The binder covers a helical patch on a DUF995 domain-containing protein from unclassified Alphaproteobacteria, where small glycine and alanine residues lie among glutamines and an arginine, bordered by strands and loops. All structures and effects on binding described here are computed estimates, untested by experiment.

The target sequence is MQTKKQMTVAMIAMLGVIALDSNVAAQQKFQKLSGAQIQARFPGMELTDEAHWGEVLERNGTLTITSMGHKSVGKWRIQKNQLCLETGGEPGGGCYEVWLSGRNVELRSQASTTPMEAVLQKPALGR

The starting design, a 65-residue minibinder, is PPPPSPEEEEEAERERTYPLMDAIMQEVPPEQRLEAIQRAIANAESEVAREALIAFLKEYLREQQ

Here is the predicted structure of the unmutated complex.
Amino acid sequence: MQTKKQMTVAMIAMLGVIALDSNVAAQQKFQKLSGAQIQARFPGMELTDEAHWGEVLERNGTLTITSMGHKSVGKWRIQKNQLCLETGGEPGGGCYEVWLSGRNVELRSQASTTPMEAVLQKPALGR
Amino acid sequence: PPPPSPEEEEEAERERTYPLMDAIMQEVPPEQRLEAIQRAIANAESEVAREALIAFLKEYLREQQ
Repeated sequence: MQTKKQMTVAMIAMLGVIALDSNVAAQQKFQKLSGAQIQARFPGMELTDEAHWGEVLERNGTLTITSMGHKSVGKWRIQKNQLCLETGGEPGGGCYEVWLSGRNVELRSQASTTPMEAVLQKPALGR
Repeated sequence: PPPPSPEEEEEAERERTYPLMDAIMQEVPPEQRLEAIQRAIANAESEVAREALIAFLKEYLREQQ
């Protein structure tokens, strides 16, 4: 069936400006997201290190935090093209540039030279 | 496997808009982005895709102020 190929070609044609670098399949390239891209992709999703902590960005602006089995609640918002997290007493509060490569996320801030690394995934609970 | 729930189908439809949003922000010159977003909304293939793109536009406009 040729339908899947035509859908892919049609999507590329609709964009009209995509320049793909076929050389980078083996190398991850992080790209900075705008606030609009964060708003489109992050609500309803979970940021996690896949081991110790997870933070669900609820669509209503609530941040549901699980760390070492402990749950707490904070808030998130987008401001000046950055993801701002209010974590209360938990580490990781502040406003960050969001850099993305596939599912791999780096939260970068001027307050630290070491970005916070996470994976963006569907929440483990209820999905 | 069981068929996706309506919620899972909506999430998949929303996710299919992400490459277009990425391309607009990464490849389209800033002065052409508003028109590109509006065209994407007009061409949306479903209400879920259209609503996702409208939310994208609203945040884009908010950041321009």

From the binder's first helix, Tyr18 and Met21 meet target Ala40, Met25 lies against target Gln37, and Asp22 forms a salt bridge with target Arg41. The third helix contributes Phe56, Glu59, Arg62 and Glu63. Each step makes substitutions in the parent, the best binder design so far, and these are carried forward only if the prediction improves.

The first step combines Glu11Ala, Phe56Tyr and Glu59Leu, and predicted affinity falls. Binder Phe56 and Glu59 both rest on target Ala36 in the parent, while Glu11 is peripheral. An added hydroxyl or a lost carboxylate may suit this patch poorly, but the variant cannot be placed reliably.

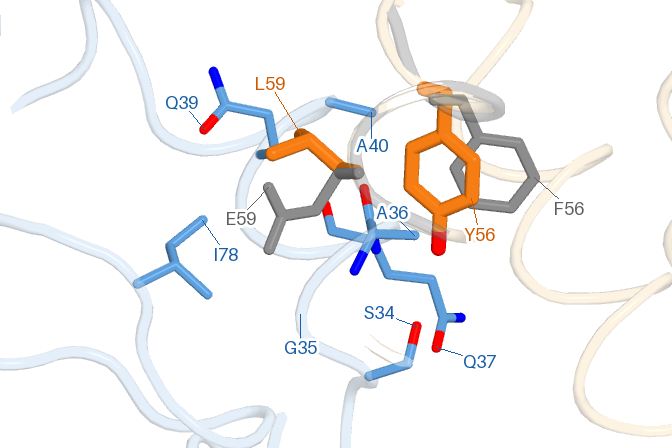
Glu59Leu and Phe56Tyr overlaid on the parent pose near target Ala36, Gln39 and Ala40, with old side chains gray, new ones orange and target residues blue. Dashes in these pictures mark polar contacts in a single prediction; the description keeps to bonds found in a majority of the models.

With Arg14Gly, Glu15Arg and Glu59Tyr, the design is expected to be a weaker binder. Glycine may destabilize the first helix, and tyrosine may be too bulky where binder Glu59 meets target Ala36 and Gln39. Binder Glu15 has no lasting contact to lose, and the new contacts are uncertain.

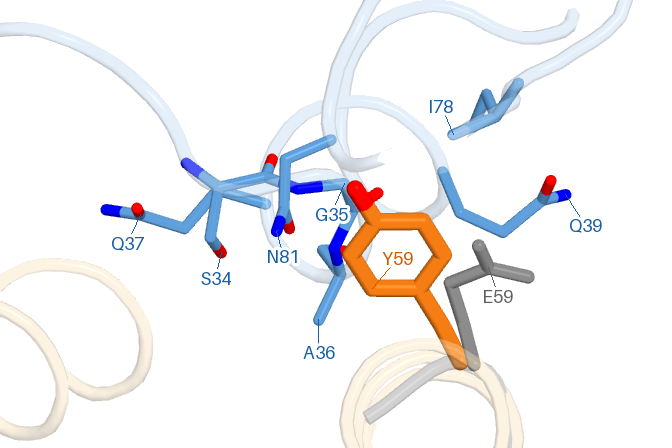
Glu59Tyr on the parent pose, beside target Ala36, Gln39 and Ile78.

Next come Met21Leu, Met25Tyr and Glu63Ser, which lower predicted affinity. Both flexible methionines on the target helix give way to less adaptable shapes, and serine is probably too short to keep the hydrogen bond from binder Glu63 to the backbone of target Asn81. These effects cannot be separated.

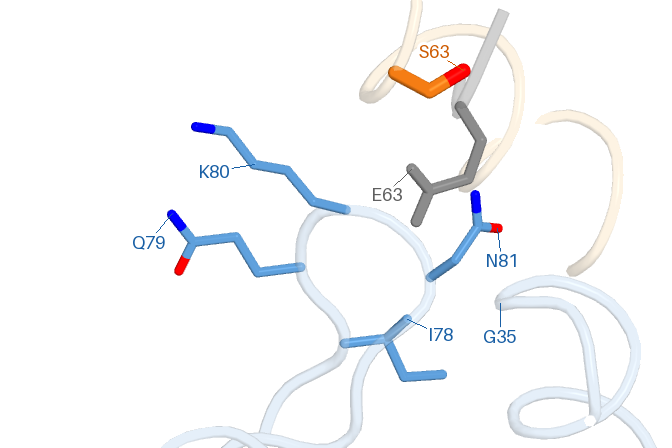
Glu63Ser near target Gly35, Lys80 and Asn81.

Glu7Asp and Arg14Gln leave predicted affinity about the same. Binder Glu7 only grazes target Arg127, while binder Arg14 sits near the like charge of target Arg59. Neutral glutamine should relieve that repulsion, yet no net gain appears, and no dependable pose explains why.

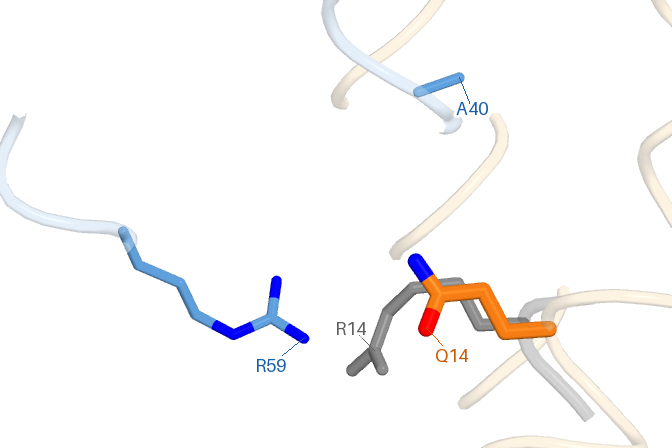
Arg14Gln with target Ala40 and Arg59.

Pairing Arg14Gly with Glu63Asp yields a binder expected to be weaker. Aspartate keeps the charge but is one methylene shorter, so it may not reach the backbone of target Asn81. The glycine in the binder's first helix could equally be responsible.

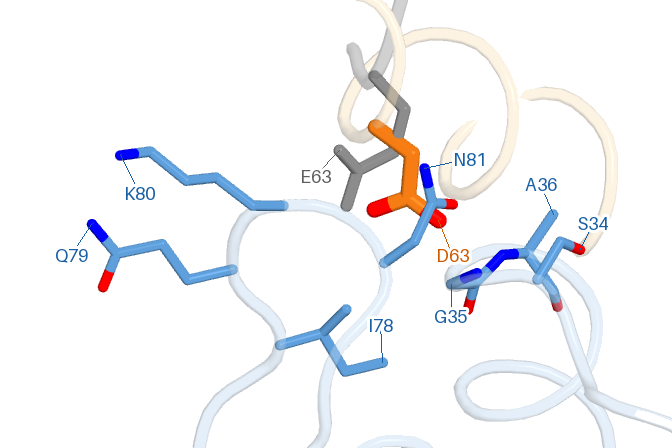
Glu63Asp on the parent pose, near target Gly35, Lys80 and Asn81.

The sixth step introduces Tyr18Leu and Glu51Asp, and predicted affinity rises. Leucine gives up the tyrosine's hydrogen bond to the backbone of target Ala40 and instead packs against both Ala40 and Arg41. Binder position 51 makes no persistent contact before or after. The binder also shifts, bringing its Glu59 against target Ile78 and giving its Glu63 a hydrogen bond to the backbone of target Lys80. A compact aliphatic side chain plausibly lets the helices settle better, although neither substitution is tested alone. Both enter the parent.

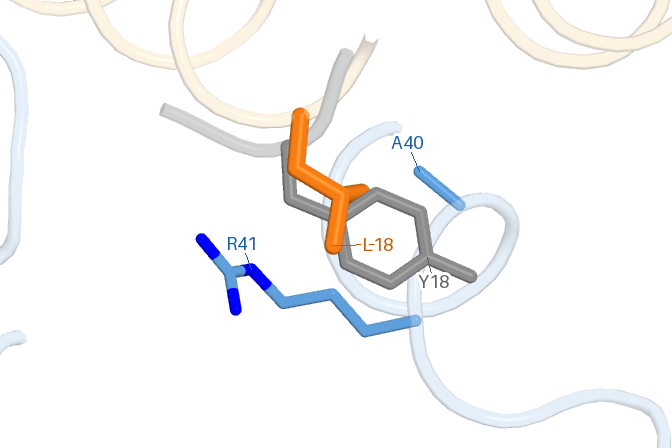
Tyr18Leu beside target Ala40 and Arg41.

When Arg14Ala and Met21Arg are made in this parent, predicted affinity falls sharply. Alanine removes the like charge near target Arg59, but arginine puts a charge where binder Met21 covers the methyl group of target Ala40. That mismatch is a possible cause, though the variant's placement is unresolved.

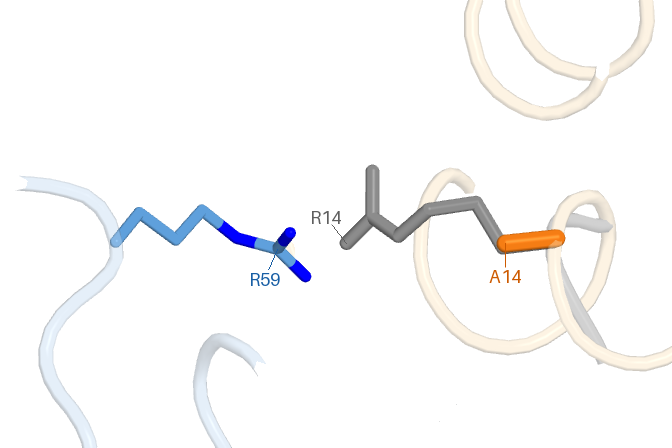
Arg14Ala on the parent pose, with target Arg59.

The variant carrying Gln26Glu and Glu63Ala is expected to be a much weaker binder. In the parent, binder Gln26 hydrogen-bonds to target Gln31, and binder Glu63 to the backbone of target Lys80 and Asn81. An alanine side chain cannot make those loop bonds, which may account for much of the loss.

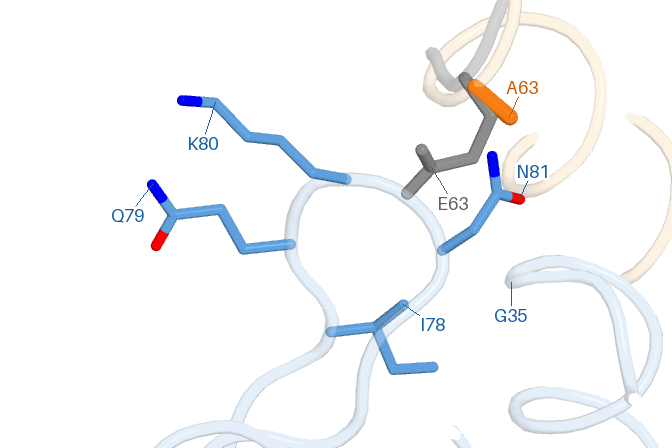
Glu63Ala on the parent pose, facing target Lys80 and Asn81.

Arg14Ile together with Arg62Leu brings a large fall in predicted affinity. Binder Arg62 hydrogen-bonds to the backbone of target Ile78, which leucine's side chain cannot do. Any relief from removing the charge near target Arg59 is apparently outweighed.

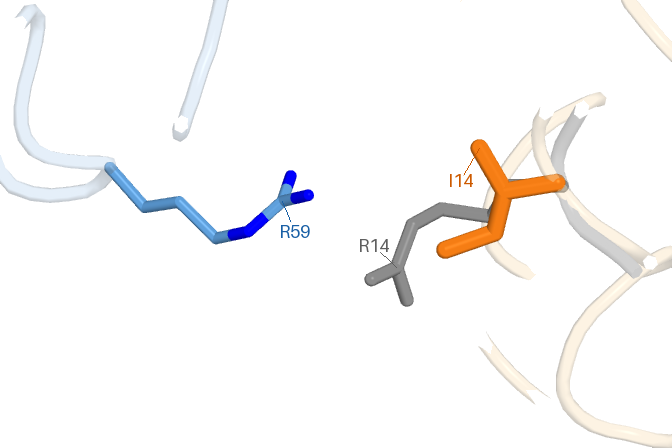
Arg14Ile on the parent pose, near target Arg59.

The tenth step, Tyr60Ile with Glu63Phe, lowers predicted affinity steeply. Binder Tyr60 only brushes target Ala36, though it may support the binder's own fold. Phenylalanine at position 63 offers no polar group to the backbone of target Lys80 and Asn81, a likely cost.

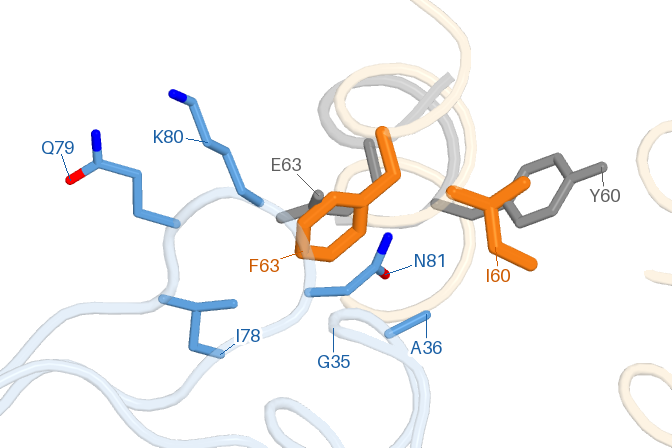
Glu63Phe and Tyr60Ile on the parent pose, near target Ala36, Lys80 and Asn81.

After Arg14Tyr, Phe56His and Glu59Leu, far weaker binding is expected. Histidine is smaller and more polar than the phenylalanine lying on target Ala36 and Gln37, and branched leucine may fit poorly where glutamate runs along target Gly35, Ala36, Gln39 and Ile78. The tyrosine's contribution is unknown.

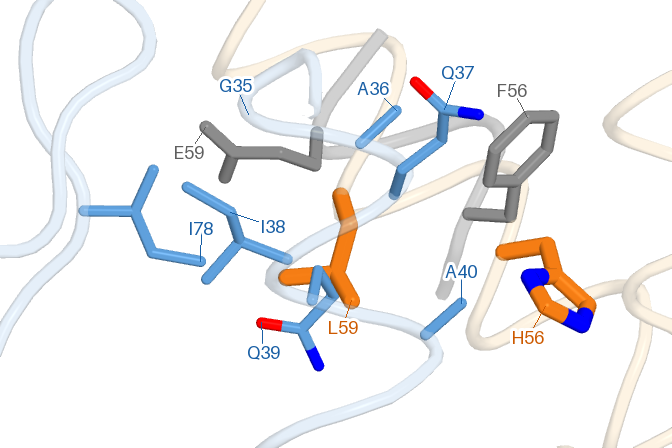
Glu59Leu and Phe56His on the parent pose, over target Ala36, Gln37, Gln39 and Ile78.

With Glu11Gln, Val48Thr and Ala52Ile, predicted affinity rises sharply. Binder position 11 trades a salt bridge with target Arg59 for glancing contact with target Pro43, Gly44 and Met45, while positions 48 and 52 hold no steady contact. These local changes do not explain the gain, but the pose moves. Binder Arg14 now hydrogen-bonds to the backbone of target Gln39 and Ala40, and binder Glu10 meets target Arg59. In exchange, binder Asp22 and Phe56 lose their hold on target Gln37, and binder Gln26 its bond to target Gln31. The benefit may come from this reseating, and all three substitutions are kept.

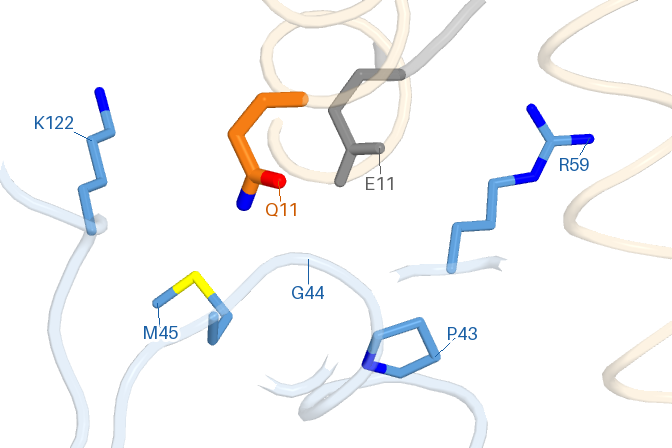
Glu11Gln with target Pro43, Gly44, Met45 and Arg59.

Glu10Ala, Leu18Tyr and Met21Ala follow, giving a design expected to bind much more weakly. The first removes a salt bridge to target Arg59, the second restores a bulky ring over target Ala40 and Arg41, and the third trims a side chain touching Ala40. Without a trustworthy pose, none can be singled out.

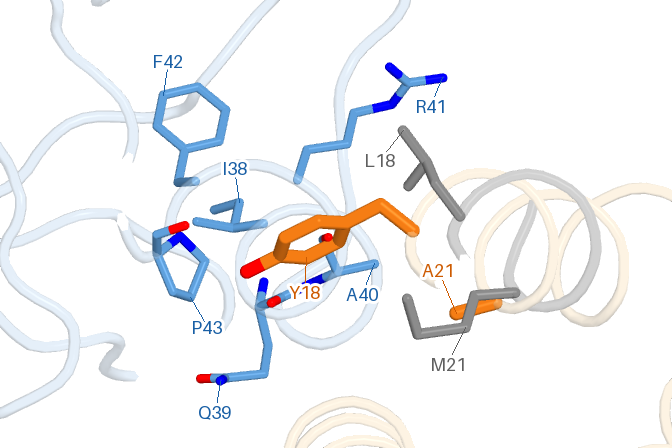
Leu18Tyr and Met21Ala on the parent pose, beside target Ala40 and Arg41.

For Arg14Met, Asp22Trp and Phe56Val, predicted affinity drops heavily. Methionine cannot reproduce arginine's hydrogen bonds to the target backbone, tryptophan cannot form a salt bridge with target Arg41, and valine offers less surface to target Ala36 and Ala40. Any of these losses could matter.

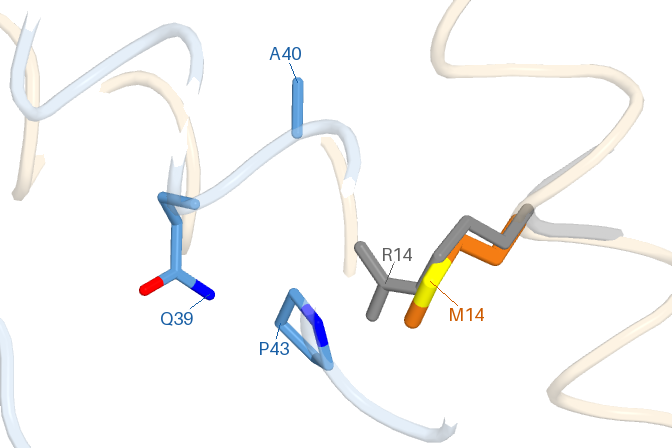
Arg14Met on the parent pose, near target Gln39, Ala40 and Pro43.

The fifteenth step makes Gln11Glu and Met21Ala, and the result is expected to be a stronger binder. The restored glutamate only skims target Lys122, and alanine relinquishes the contact with target Ala40. As the pose shifts again, binder Arg14 moves its hydrogen bonding from the backbone of target Gln39 and Ala40 to that of Arg41, and lies against target Met45. Binder Asp22 regains its bond to target Gln37, while binder Glu10 stops packing against target Arg59. Both substitutions pass into the parent. Since Met21Ala is tolerated here, its earlier companions, Glu10Ala and Leu18Tyr, become likelier causes of that step's loss.

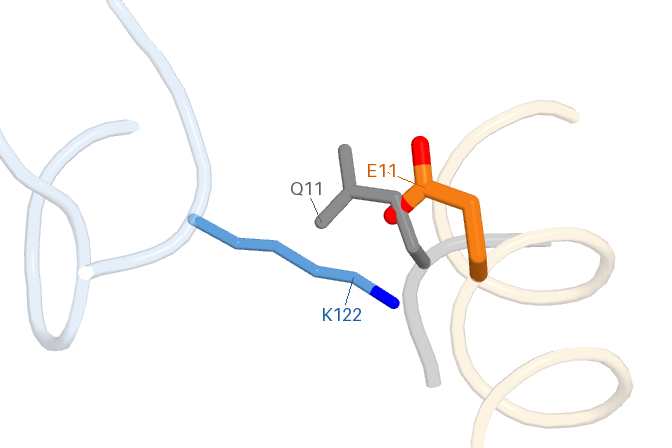
Gln11Glu near target Lys122, with the old binder laid onto the new pose.

Leu20Met and Glu59Lys reduce predicted affinity greatly. Binder Leu20 has no regular contact with the target, whereas Glu59 lies on target Gly35, Ala36, Gln39 and Ile78. This is the amino-terminal end of a target helix, whose partial positive charge probably favors glutamate over lysine.

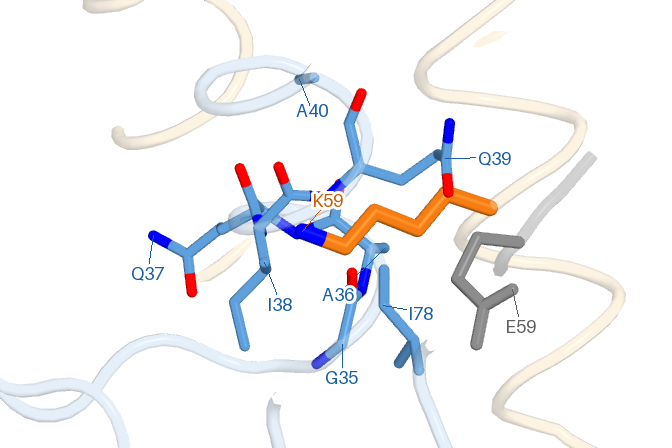
Glu59Lys on the parent pose, among target Gly35, Ala36, Gln39 and Ile78.

Combining Ala55Phe with Glu63Met is expected to give a far weaker binder. In this parent, binder Glu63 hydrogen-bonds to the backbone of target Gly35 and Ala36, apparently capping the helix, a role for which methionine is ill suited. Phenylalanine may also crowd target Gln39, which binder Ala55 just reaches.

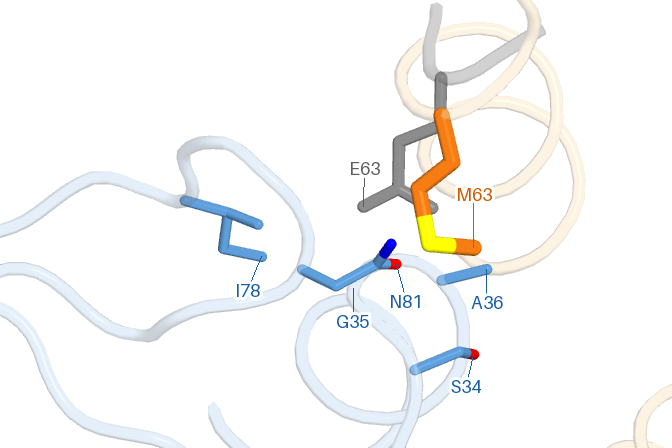
Glu63Met on the parent pose, beside target Ser34, Gly35 and Ala36.

With Arg14Trp and Leu18Phe, predicted affinity falls markedly. Tryptophan replaces the arginine that bonds to the backbone of target Arg41 and rests on target Met45, while phenylalanine enlarges the side chain over target Ala40 and Arg41. Two rigid rings may be hard to accommodate, although their modeled placement is unreliable.

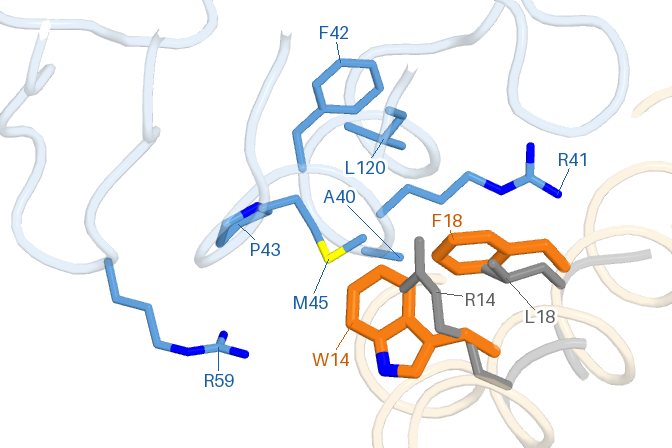
Arg14Trp and Leu18Phe with target Ala40, Arg41 and Met45.

The best design overall comes from the fifteenth step. It carries Tyr18Leu, Met21Ala, Val48Thr, Glu51Asp and Ala52Ile, with position 11 back at glutamate. Its predicted affinity is far above that of the start, and in its confidently modeled interface binder Ile52 reaches target Ala40.

Its sequence is PPPPSPEEEEEAERERTLPLADAIMQEVPPEQRLEAIQRAIANAESETARDILIAFLKEYLREQQ

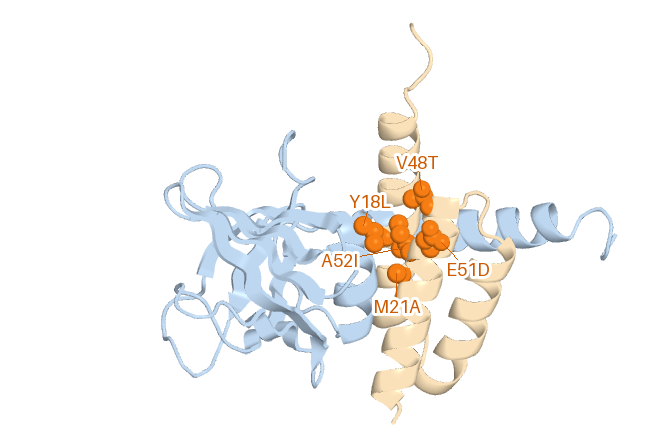
The final complex, with the target pale blue, the binder pale orange and side chains that differ from the start as orange spheres.

Against this target, the predictions favor a nonpolar center ringed by polar side chains. Binder Leu18, Met25, Ile52 and Phe56 cover the surface around target Ala36, Gln37 and Ala40, with leucine apparently preferred to an aromatic ring at position 18 and alanine sufficient at 21. Around them, the favored design has Asp22 pairing with target Arg41, Glu59 and Glu63 at the start of the target helix, and Arg14 and Arg62 bonding to the backbone of target Arg41 and Ile78, respectively. Because the substitutions come in groups, each preference is an inference. With that caveat, the predictions argue against shortening or neutralizing these two glutamates, placing a positive charge at binder position 21 or 59, replacing Phe56 with a smaller or more polar residue, and exchanging the backbone-binding arginines for hydrophobic side chains.